Substitutions in an antibody against Gp182

The target is Gp182: MSSEETTGMKEIALTVLGHTNFNYSYHGSLDSYVISDPDSGKIILAVARERVLDIEKDIRARRYHFEL

The starting antibody Fv, with each chain numbered sequentially: VH: EVKLQQSGAELVKPGASVKLSCTASGFTVTDHFMHWVKQRPGQGLEWIGRIFRYLNLLKYDPKFQGKATITVDMYSNIAYLRLTSLTSEDTAVYYCGRVRSDSLGDLWGAGTTVTVSS VL: DIELTQSPSSVPVTLGESVSISCRSSTSVPLYYGKSTLYWFLQRPGQSPQLLIYYASNRLSGVSDRFSGSGSGTDFTLRISRVEAGDFGVYYCLQRKGLLSTFGSGTKLEIK

Co-folded model of the target and the binder:
């Protein structure tokens, strides 16, 4: 079963990055979920595991959307 | 009143650096993507980059990688654009914007003119 | 690398006439919830840019219904009906792909 945090990271990516085609990983040493570029491997976004669901909720609740 | 106030005109020498400011009133700058746009005299708009401080998301157009640095000071509610190793190609008006496609629309500063003269 | 080429580069127009402006992308414009992430801006002389159209065809609140956006994929059009004095300036399309945005080359609408 995929974690709620993995699903939450995909929702954050869709809303603020415009799509979900990224590498998703969990980094135990930082206790963080990471979105990275699939071609370069560069980290785009890292979110502490404990913050993922709260951040997803905040991002989804905003009406001004990150569409541009 | 919701506005973006940009810093005043800059006259600078080649090789120097300059830091332009964009002060937000009526909203919290960290909660939005903030954009910087360049326009050389008589030329079109060039997108420099964007920052979303809430998630530390930052992106530059490849043409400005190494030239421009975009930051936000959450305490003063100011977005900054730093330009380095200035040349005559950097002579332009620089706009900051909070650009949204929903009904709240876009908000722009009036622009800051940077003139690089030898 | 993404290039947005607008045509014509300038167009003289008589007040009351209609005009169409083209924006062509070197790559297919991405979709966000089924909508093209392509936008139209107007910059009037001496002013900051102003968003008119988002998602290719949606007018921003307060934008006249004389402005109409259309298109998909790589080809997009902005149509301006019954041109008024306030419509003169330079029109730019903009494409968003992920965090990257790219302005088009611009189309100057000027009085004939």
């Amino acid at each position: 079963m995929s974690s709620e945090e993995t699903t939450g990271m995909k929702e954050i990516a869709l809303t603020v990055l415009g799509h979900t085609n990224f590498n998703y990983s969990y980094h135990g040493s930082l206790d963080s979920y990471v979105i990275s570029d699939p071609d370069s491997g560069k980290i785009i976004l890292a979110v502490a595991r404990e913050r993922v669901l709260d951040i997803e909720k905040d991002i989804r609740a905003r009406r001004y959307h990150f569409e541009l | 009143e919701v506005k973006l106030q940009q810093s005043g005109a800059e006259l600078v020498k080649p090789g120097a650096s300059v830091k332009l400011s964009c002060t937000a009133s009526g909203f919290t700058v960290t909660d939005h993507f903030m954009h910087w746009v360049k326009q050389r005299p008589g030329q079109g708009l060039e997108w420099i980059g964007r920052i979303f401080r809430y998630l530390n998301l930052l992106k530059y157009d490849p043409k400005f990688q190494g030239k421009a640095t975009i930051t936000v000071d959450m305490y003063s509610n100011i977005a900054y654009l730093r330009l380095t190793s200035l040349t005559s190609e950097d002579t332009a008006v620089y706009y900051c914007g909070r650009v949204r496609s929903d009904s709240l629309g876009d908000l722009w500063g009036a622009g800051t003119t940077v003139t690089v003269s030898s | 690398d993404i290039e947005l080429t607008q045509s014509p580069s300038s167009v003289p127009v008589t007040l009351g006439e209609s005009v169409s402006i083209s924006c062509r992308s070197s790559t297919s414009v991405p979709l966000y919830y089924g909508k093209s992430t392509l936008y139209w801006f107007l910059q009037r002389p001496g002013q900051s840019p102003q968003l008119l159209i988002y998602y290719a065809s949606n007018r921003l609140s307060g934008v006249s219904d004389r402005f109409s956006g259309s298109g998909s994929g790589t080809d997009f059009t902005l149509r301006i009906s019954r041109v008024e004095a306030g419509d003169f300036g330079v029109y730019y399309c903009l494409q968003r792909k992920g965090l990257l945005s790219t302005f088009g080359s611009g189309t100057k609408l000027e009085i004939k």

All structures and binding effects here are computed rather than measured, and may be mistaken.

Round 1. Are heavy-chain Leu57Tyr and light-chain Tyr33Glu together positive, negative or null for affinity?

Prediction: negative, most likely. Heavy-chain Leu57, in CDR-H2, rests against the target's Val16, Leu17, Ile44 and Leu45, while the larger, more polar tyrosine keeps only Val16 and Leu17. In CDR-L1, glutamate gives up the tyrosine's contact with target Leu14. Both substitutions loosen hydrophobic packing, so either could be responsible. The starting design remains the baseline.

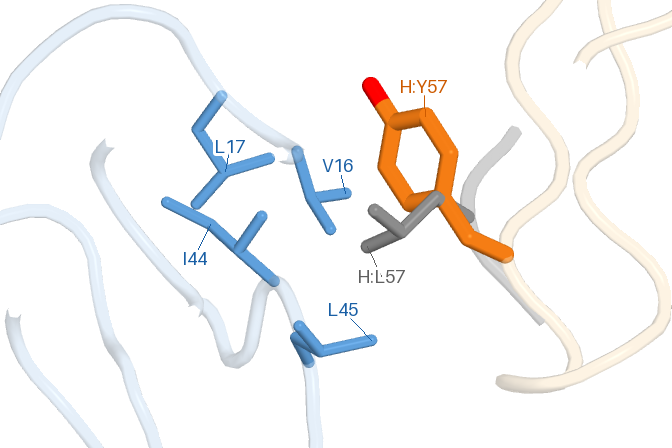
Heavy-chain Leu57Tyr with target Val16, Leu17, Ile44 and Leu45; in the close-ups the old side chain is gray, the new one orange and the target's residues blue. In every panel, a dashed line is a polar contact in that particular model; the text goes by what most predictions agree on, which may be fewer bonds.

Round 2. Should the heavy-chain pair Leu55Tyr and Val99Ile be avoided?

Prediction: yes, binding drops. Leu55, in CDR-H2, lies against target Leu45 and Ile55, whereas tyrosine meets target Asp58 and Phe66 in a shifted pose. Next door, heavy-chain Tyr54 loses its hydrogen bond to that aspartate. In CDR-H3, isoleucine touches target Leu68 just as valine does. The disruption points toward position 55, though the pair does not isolate it.

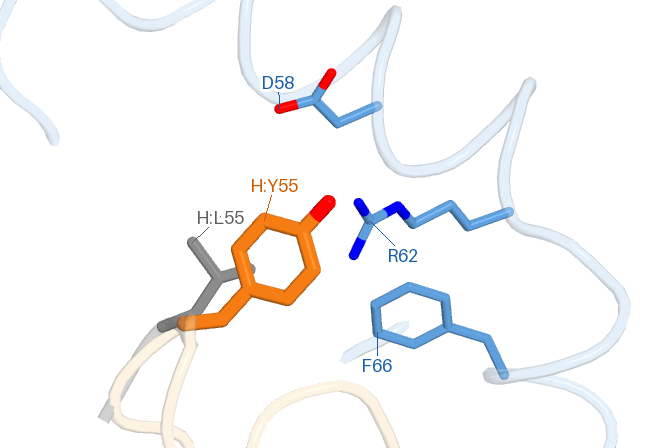
Heavy-chain Leu55Tyr with target Asp58, Arg62 and Phe66, the old binder superimposed on the new pose.

Round 3. Suppose the budget covers only variants that improve binding. Does heavy-chain Asp31Ser qualify?

Prediction: it doesn't; binding falls sharply. Asp31, in CDR-H1, holds target Arg62 through a salt bridge, packing and a backbone hydrogen bond. With serine, the complex cannot be modelled reliably. Serine keeps the backbone but has no charge, which suggests that the salt bridge is an important anchor.

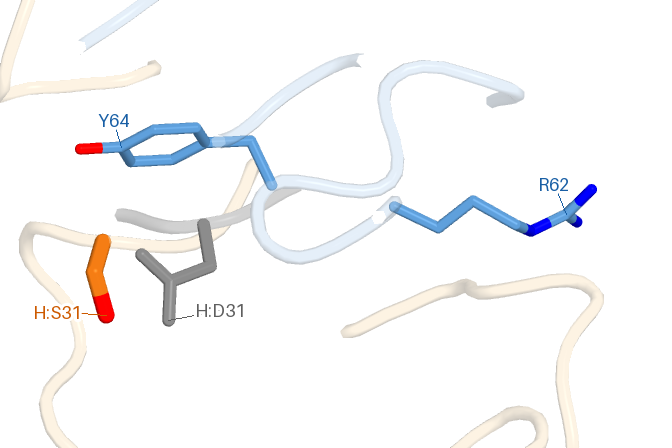
Heavy-chain Asp31Ser with target Arg62 and Tyr64.

Round 4. Should heavy-chain Leu55Glu be considered a gain-of-binding variant?

Prediction: no, it loses binding. Glutamate finds no lasting partner to replace the leucine's contacts with target Leu45 and Ile55. The pose moves, heavy-chain Phe52 leaves target Ile59 and Phe66, and heavy-chain Tyr54 again loses its bond to target Asp58. A carboxylate is costly to strip of water, and probably suits this oily surface poorly.

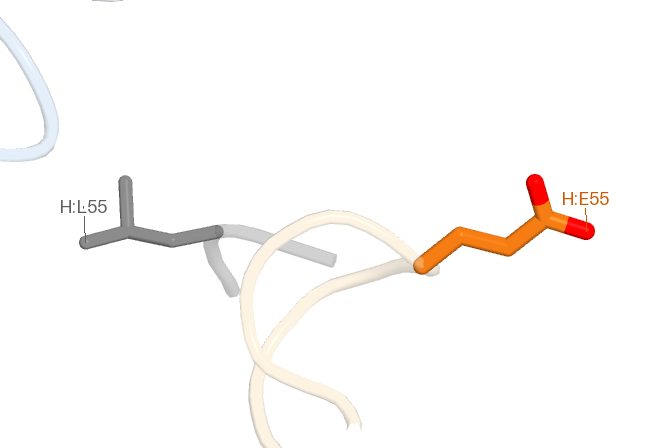
Heavy-chain Leu55Glu, the old binder superimposed on the new pose, with no target residue near enough to draw.

Round 5. With heavy-chain Phe33Val and light-chain Tyr39Phe, is the result a stronger or weaker binder?

Prediction: much weaker. Heavy-chain Phe33, in CDR-H1, leans on target Phe66, and the shorter valine makes no consistent contact. In CDR-L1, phenylalanine still meets target Leu68 but lacks the hydroxyl that bonds to the backbone of target Glu67. An aromatic contact and a hydrogen bond disappear together, so their costs cannot be separated.

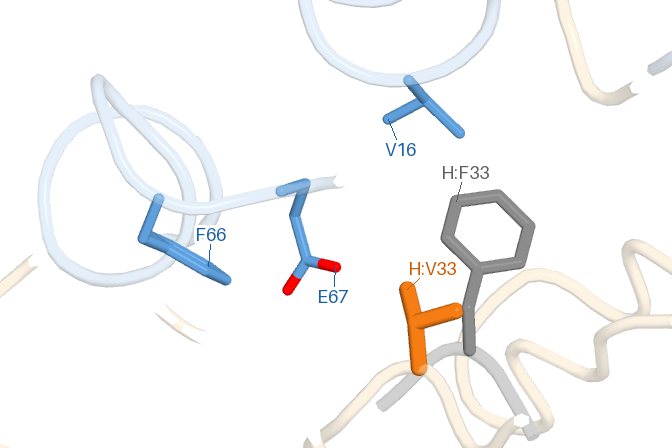
Heavy-chain Phe33Val with target Val16, Phe66 and Glu67.

Round 6. How does light-chain Arg96Leu rate for affinity: positive, negative or null?

Prediction: strongly negative, most likely. From CDR-L3, Arg96 hydrogen-bonds to the backbones of target Val16 and Phe66 and lies against target Leu68, bridging two distant parts of the sequence. Leucine's side chain cannot donate hydrogen bonds, which plausibly explains why no dependable pose emerges.

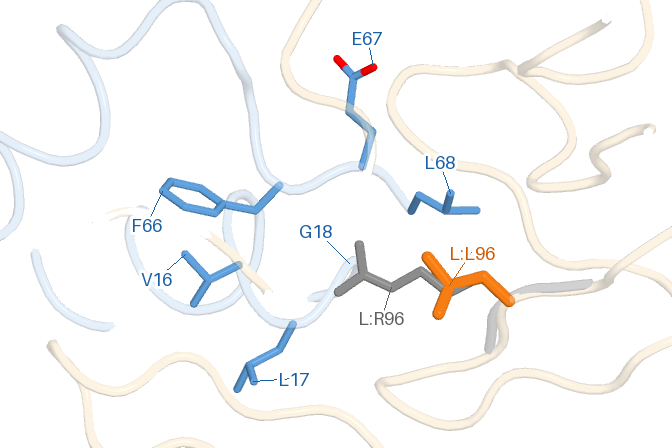
Light-chain Arg96Leu with target Val16, Phe66, Leu68 and their neighbors, the variant superimposed on the earlier pose.

Round 7. Is light-chain Leu31Phe a substitution to avoid?

Prediction: yes, binding drops steeply. Leu31, in CDR-L1, only grazes target Gly18, yet phenylalanine leaves the binding pose uncertain. The contacts do not explain so large an effect. One possibility is that the ring distorts the loop carrying light-chain Tyr32 and Tyr33, both of which touch the target.

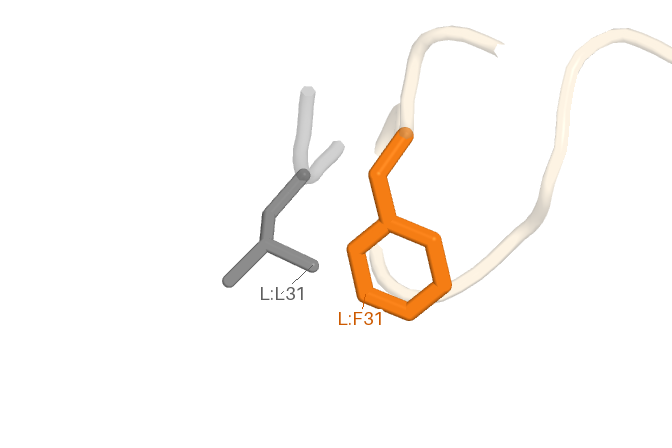
Light-chain Leu31Phe, with no target residue near enough to draw.

Round 8. If only improved binders make the budget, does heavy-chain Tyr54Ala with light-chain Tyr33Gly qualify?

Prediction: it doesn't; binding goes far down. Heavy-chain Tyr54, in CDR-H2, sets its ring against target Ile55 and Ile59 and hydrogen-bonds to target Asp58. Light-chain Tyr33 covers target Leu14. Alanine and glycine are too small to stand in for these rings, and the variant has no convincing placement. Either loss could contribute.

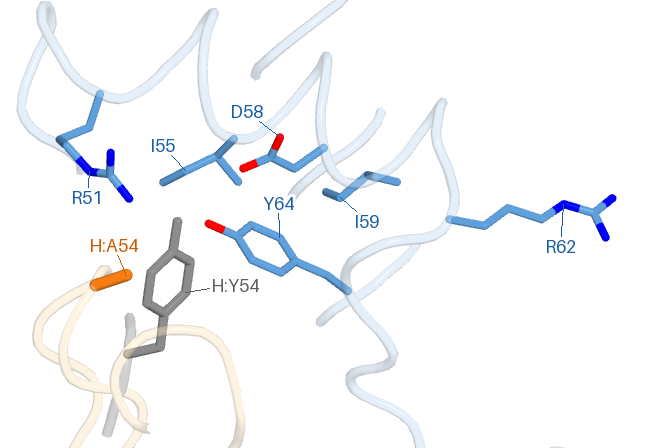
Heavy-chain Tyr54Ala with target Ile55, Asp58, Ile59 and nearby residues.

Round 9. Does heavy-chain Arg50Phe count as a gain-of-binding variant?

Prediction: no, it loses a great deal of binding. Arg50, in CDR-H2, hydrogen-bonds to the backbone of Leu68, the last residue of the target sequence. With phenylalanine, the model cannot settle on a pose. The position seems to need a long polar side chain that can reach backbone oxygens, which a nonpolar ring cannot satisfy.

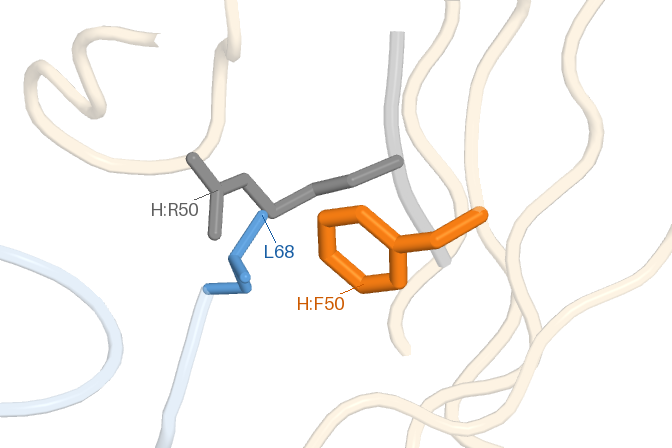
Heavy-chain Arg50Phe with target Leu68.

Round 10. Would heavy-chain Asp102Tyr and Leu104Val make a stronger or weaker binder?

Prediction: neither; it is comparable to before. Both positions are in CDR-H3. Tyrosine at 102 rests on target Tyr64 as aspartate does, and neither leucine nor valine at 104 holds on to the target. These sites appear tolerant, although opposing effects could cancel. The baseline is still the starting design.

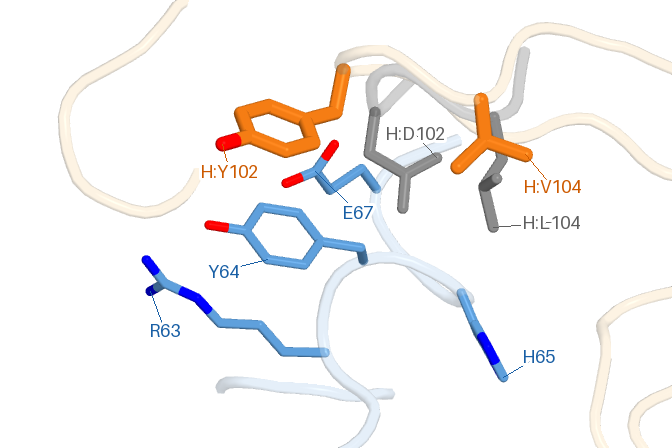
Heavy-chain Asp102Tyr and Leu104Val with target Arg63, Tyr64, His65 and Glu67.

Round 11. Is heavy-chain Phe52Leu positive, negative or null for affinity?

Prediction: positive, most likely. Phe52, in CDR-H2, contacts target Ile59 and Phe66, and leucine keeps only Phe66. Around it, however, heavy-chain His32 gains a hydrogen bond to target His65, heavy-chain His35 gains one to the target's Leu68 backbone, and heavy-chain Tyr54 reaches target Phe66. Some contacts lapse, including heavy-chain Leu55 with target Leu45. The smaller hydrophobic side chain may let its neighbors seat better. This variant becomes the baseline.

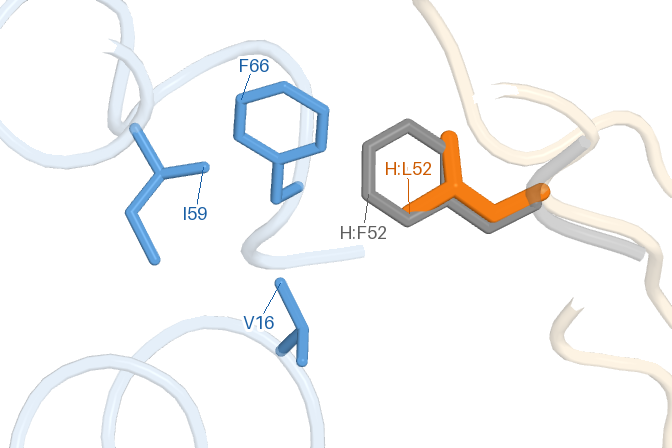
Heavy-chain Phe52Leu with target Val16, Ile59 and Phe66.

Round 12. Should heavy-chain Tyr54Leu be avoided?

Prediction: yes, binding drops heavily. In this baseline, Tyr54 bonds to target Asp58 and nestles against target Ile59 and Phe66. Leucine is hydrophobic but has neither the flat ring nor the hydroxyl, and yields no trustworthy pose. Together with the alanine variant, this suggests that the site depends on tyrosine's shape, its hydrogen bond, or both.

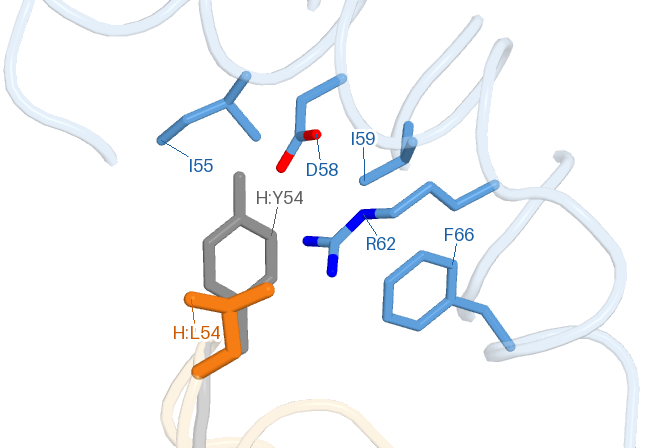
Heavy-chain Tyr54Leu with target Ile55, Asp58, Ile59, Arg62 and Phe66, the variant superimposed on the earlier pose.

Round 13. On a budget reserved for better binders, does the heavy-chain pair Leu55Trp and Arg100Lys qualify?

Prediction: it doesn't; binding goes down substantially. Leu55 now sits against target Val16 and Ile55, while Arg100, in CDR-H3, hydrogen-bonds to target His65. The variant cannot be placed with confidence. Tryptophan may be too bulky, echoing the tyrosine tried at 55, but lysine's shorter reach and different bonding geometry could also matter.

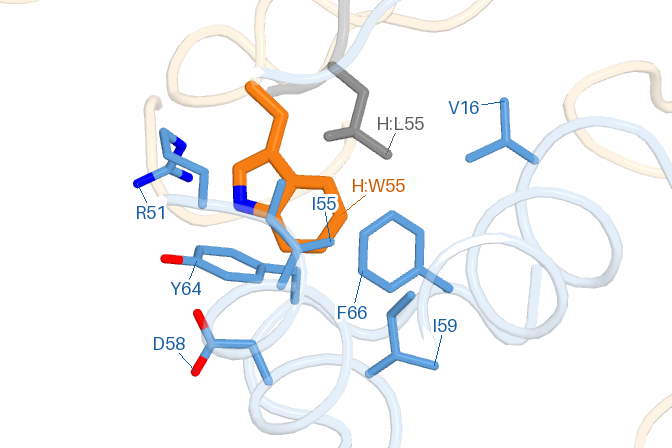
Heavy-chain Leu55Trp with target Val16, Ile55, Phe66 and nearby residues.

Round 14. Is heavy-chain Leu104Asp with light-chain Leu99Gln a gain-of-binding variant?

Prediction: yes, it gains binding. Heavy-chain position 104 still has no stable target contact, and in CDR-L3 glutamine lies against target Leu17 as leucine does. The changes come elsewhere. Heavy-chain Phe33 picks up target Val16, heavy-chain Arg100 picks up target Tyr64, and heavy-chain Arg50 moves its backbone bond from target Leu68 to Val16. Heavy-chain Leu57 lets go of target Ile44. The benefit may be indirect, and neither substitution can take the credit alone. Both join Phe52Leu in the baseline.

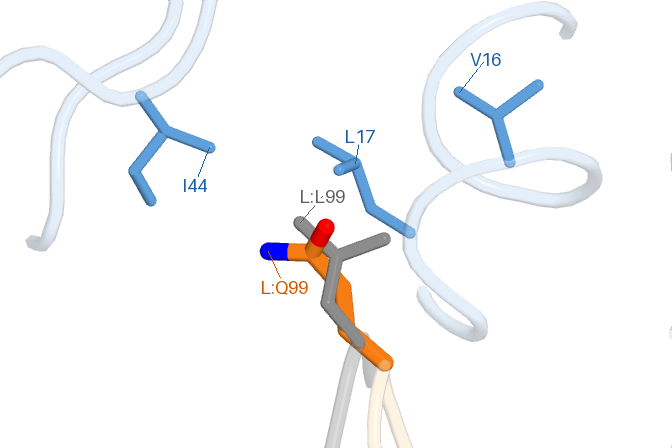
Light-chain Leu99Gln with target Val16, Leu17 and Ile44.

Round 15. Do heavy-chain Phe33Asp and light-chain Arg96Gly give a stronger or weaker binder?

Prediction: far weaker. Heavy-chain Phe33 now contacts target Val16, Phe66 and Leu68, and light-chain Arg96 bonds to the target backbone at Thr15, Val16 and Glu67. Aspartate brings charge to a hydrophobic cluster, while glycine removes the bridging side chain entirely. No reliable pose remains. Both changes plausibly hurt, in line with rounds 5 and 6.

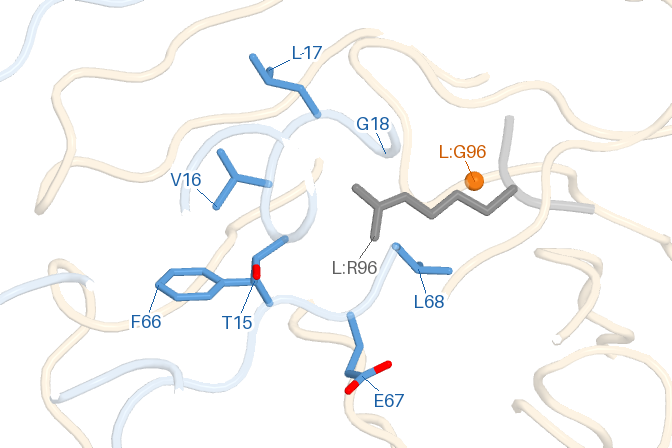
Light-chain Arg96Gly with target Thr15, Val16, Glu67, Leu68 and their neighbors.

Round 16. Would heavy-chain Tyr54Glu rate as positive, negative or null for affinity?

Prediction: very negative, most likely. Glutamate forms a salt bridge with target Arg51 and a hydrogen bond to target Tyr64, but gives up the tyrosine's contacts with target Ile55, Phe66 and Asp58. Heavy-chain Asp31 also loses its salt bridge to target Arg62, and both it and heavy-chain His32 lose their bonds to target His65. The new charge pair apparently cannot make up for the network that tyrosine supports.

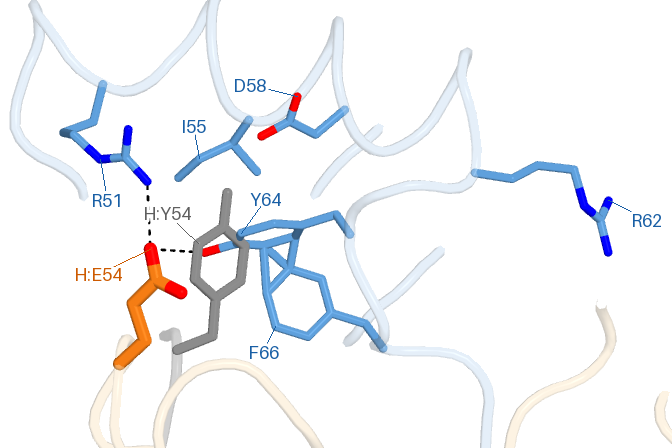
Heavy-chain Tyr54Glu with target Arg51, Ile55, Asp58, Arg62, Tyr64 and Phe66.

Round 17. Should light-chain Tyr39Trp be avoided?

Prediction: no, it boosts binding. In this baseline, Tyr39 rests on target Leu68 without its original hydrogen bond, and tryptophan keeps that contact. On the heavy chain, His35 adds packing with target Leu68, Leu52 with target Val16, and Ser101 with target Tyr64. The broader ring probably encloses the terminal leucine more snugly. The substitution is kept.

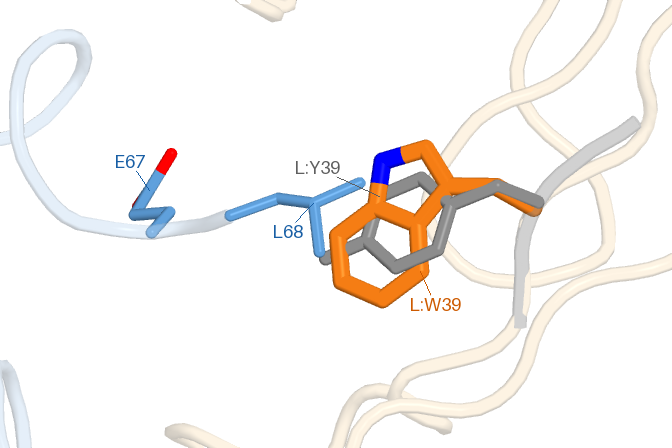
Light-chain Tyr39Trp with target Glu67 and Leu68.

The best design overall carries heavy-chain Phe52Leu and Leu104Asp with light-chain Tyr39Trp and Leu99Gln. It is predicted to bind far better than the start, with a confidently modelled interface.

Its sequence is: VH: EVKLQQSGAELVKPGASVKLSCTASGFTVTDHFMHWVKQRPGQGLEWIGRILRYLNLLKYDPKFQGKATITVDMYSNIAYLRLTSLTSEDTAVYYCGRVRSDSDGDLWGAGTTVTVSS VL: DIELTQSPSSVPVTLGESVSISCRSSTSVPLYYGKSTLWWFLQRPGQSPQLLIYYASNRLSGVSDRFSGSGSGTDFTLRISRVEAGDFGVYYCLQRKGQLSTFGSGTKLEIK

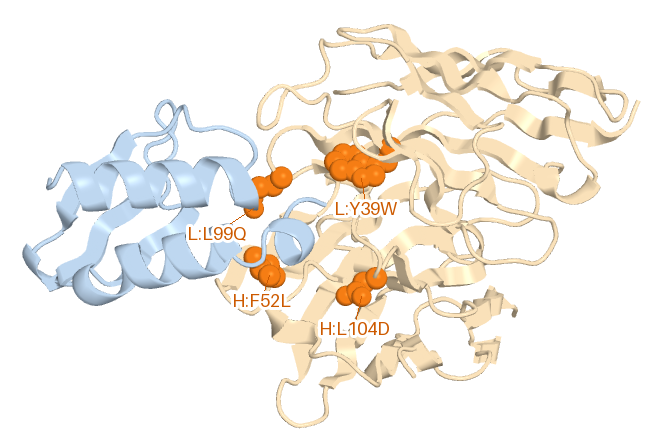
The final complex, with the target pale blue, the binder pale orange and the side chains that differ from the start as orange spheres.

For Gp182, the predictions favor close hydrophobic packing around the target's Val16, Leu17, Ile55, Phe66 and Leu68. On the heavy chain, that means phenylalanine at 33 and leucines at 52, 55 and 57. On the light chain, tryptophan at 39 suits target Leu68, and tyrosines at 32 and 33 cover target Leu14. The support for position 33 on both chains and for heavy-chain 57 comes only from paired substitutions.

The predictions also favor a set of polar anchors: heavy-chain Asp31 for target Arg62, heavy-chain Tyr54 for target Asp58 and the hydrophobic surface beside it, and arginines at heavy-chain 50 and light-chain 96 for the target's backbone. Heavy-chain 102 and 104 and light-chain 99 seem to leave room for variation. The changes to avoid, on this computed evidence, are replacing those anchors, putting negative charge or large rings at heavy-chain 55, and placing phenylalanine at light-chain 31, however little that position touches the target.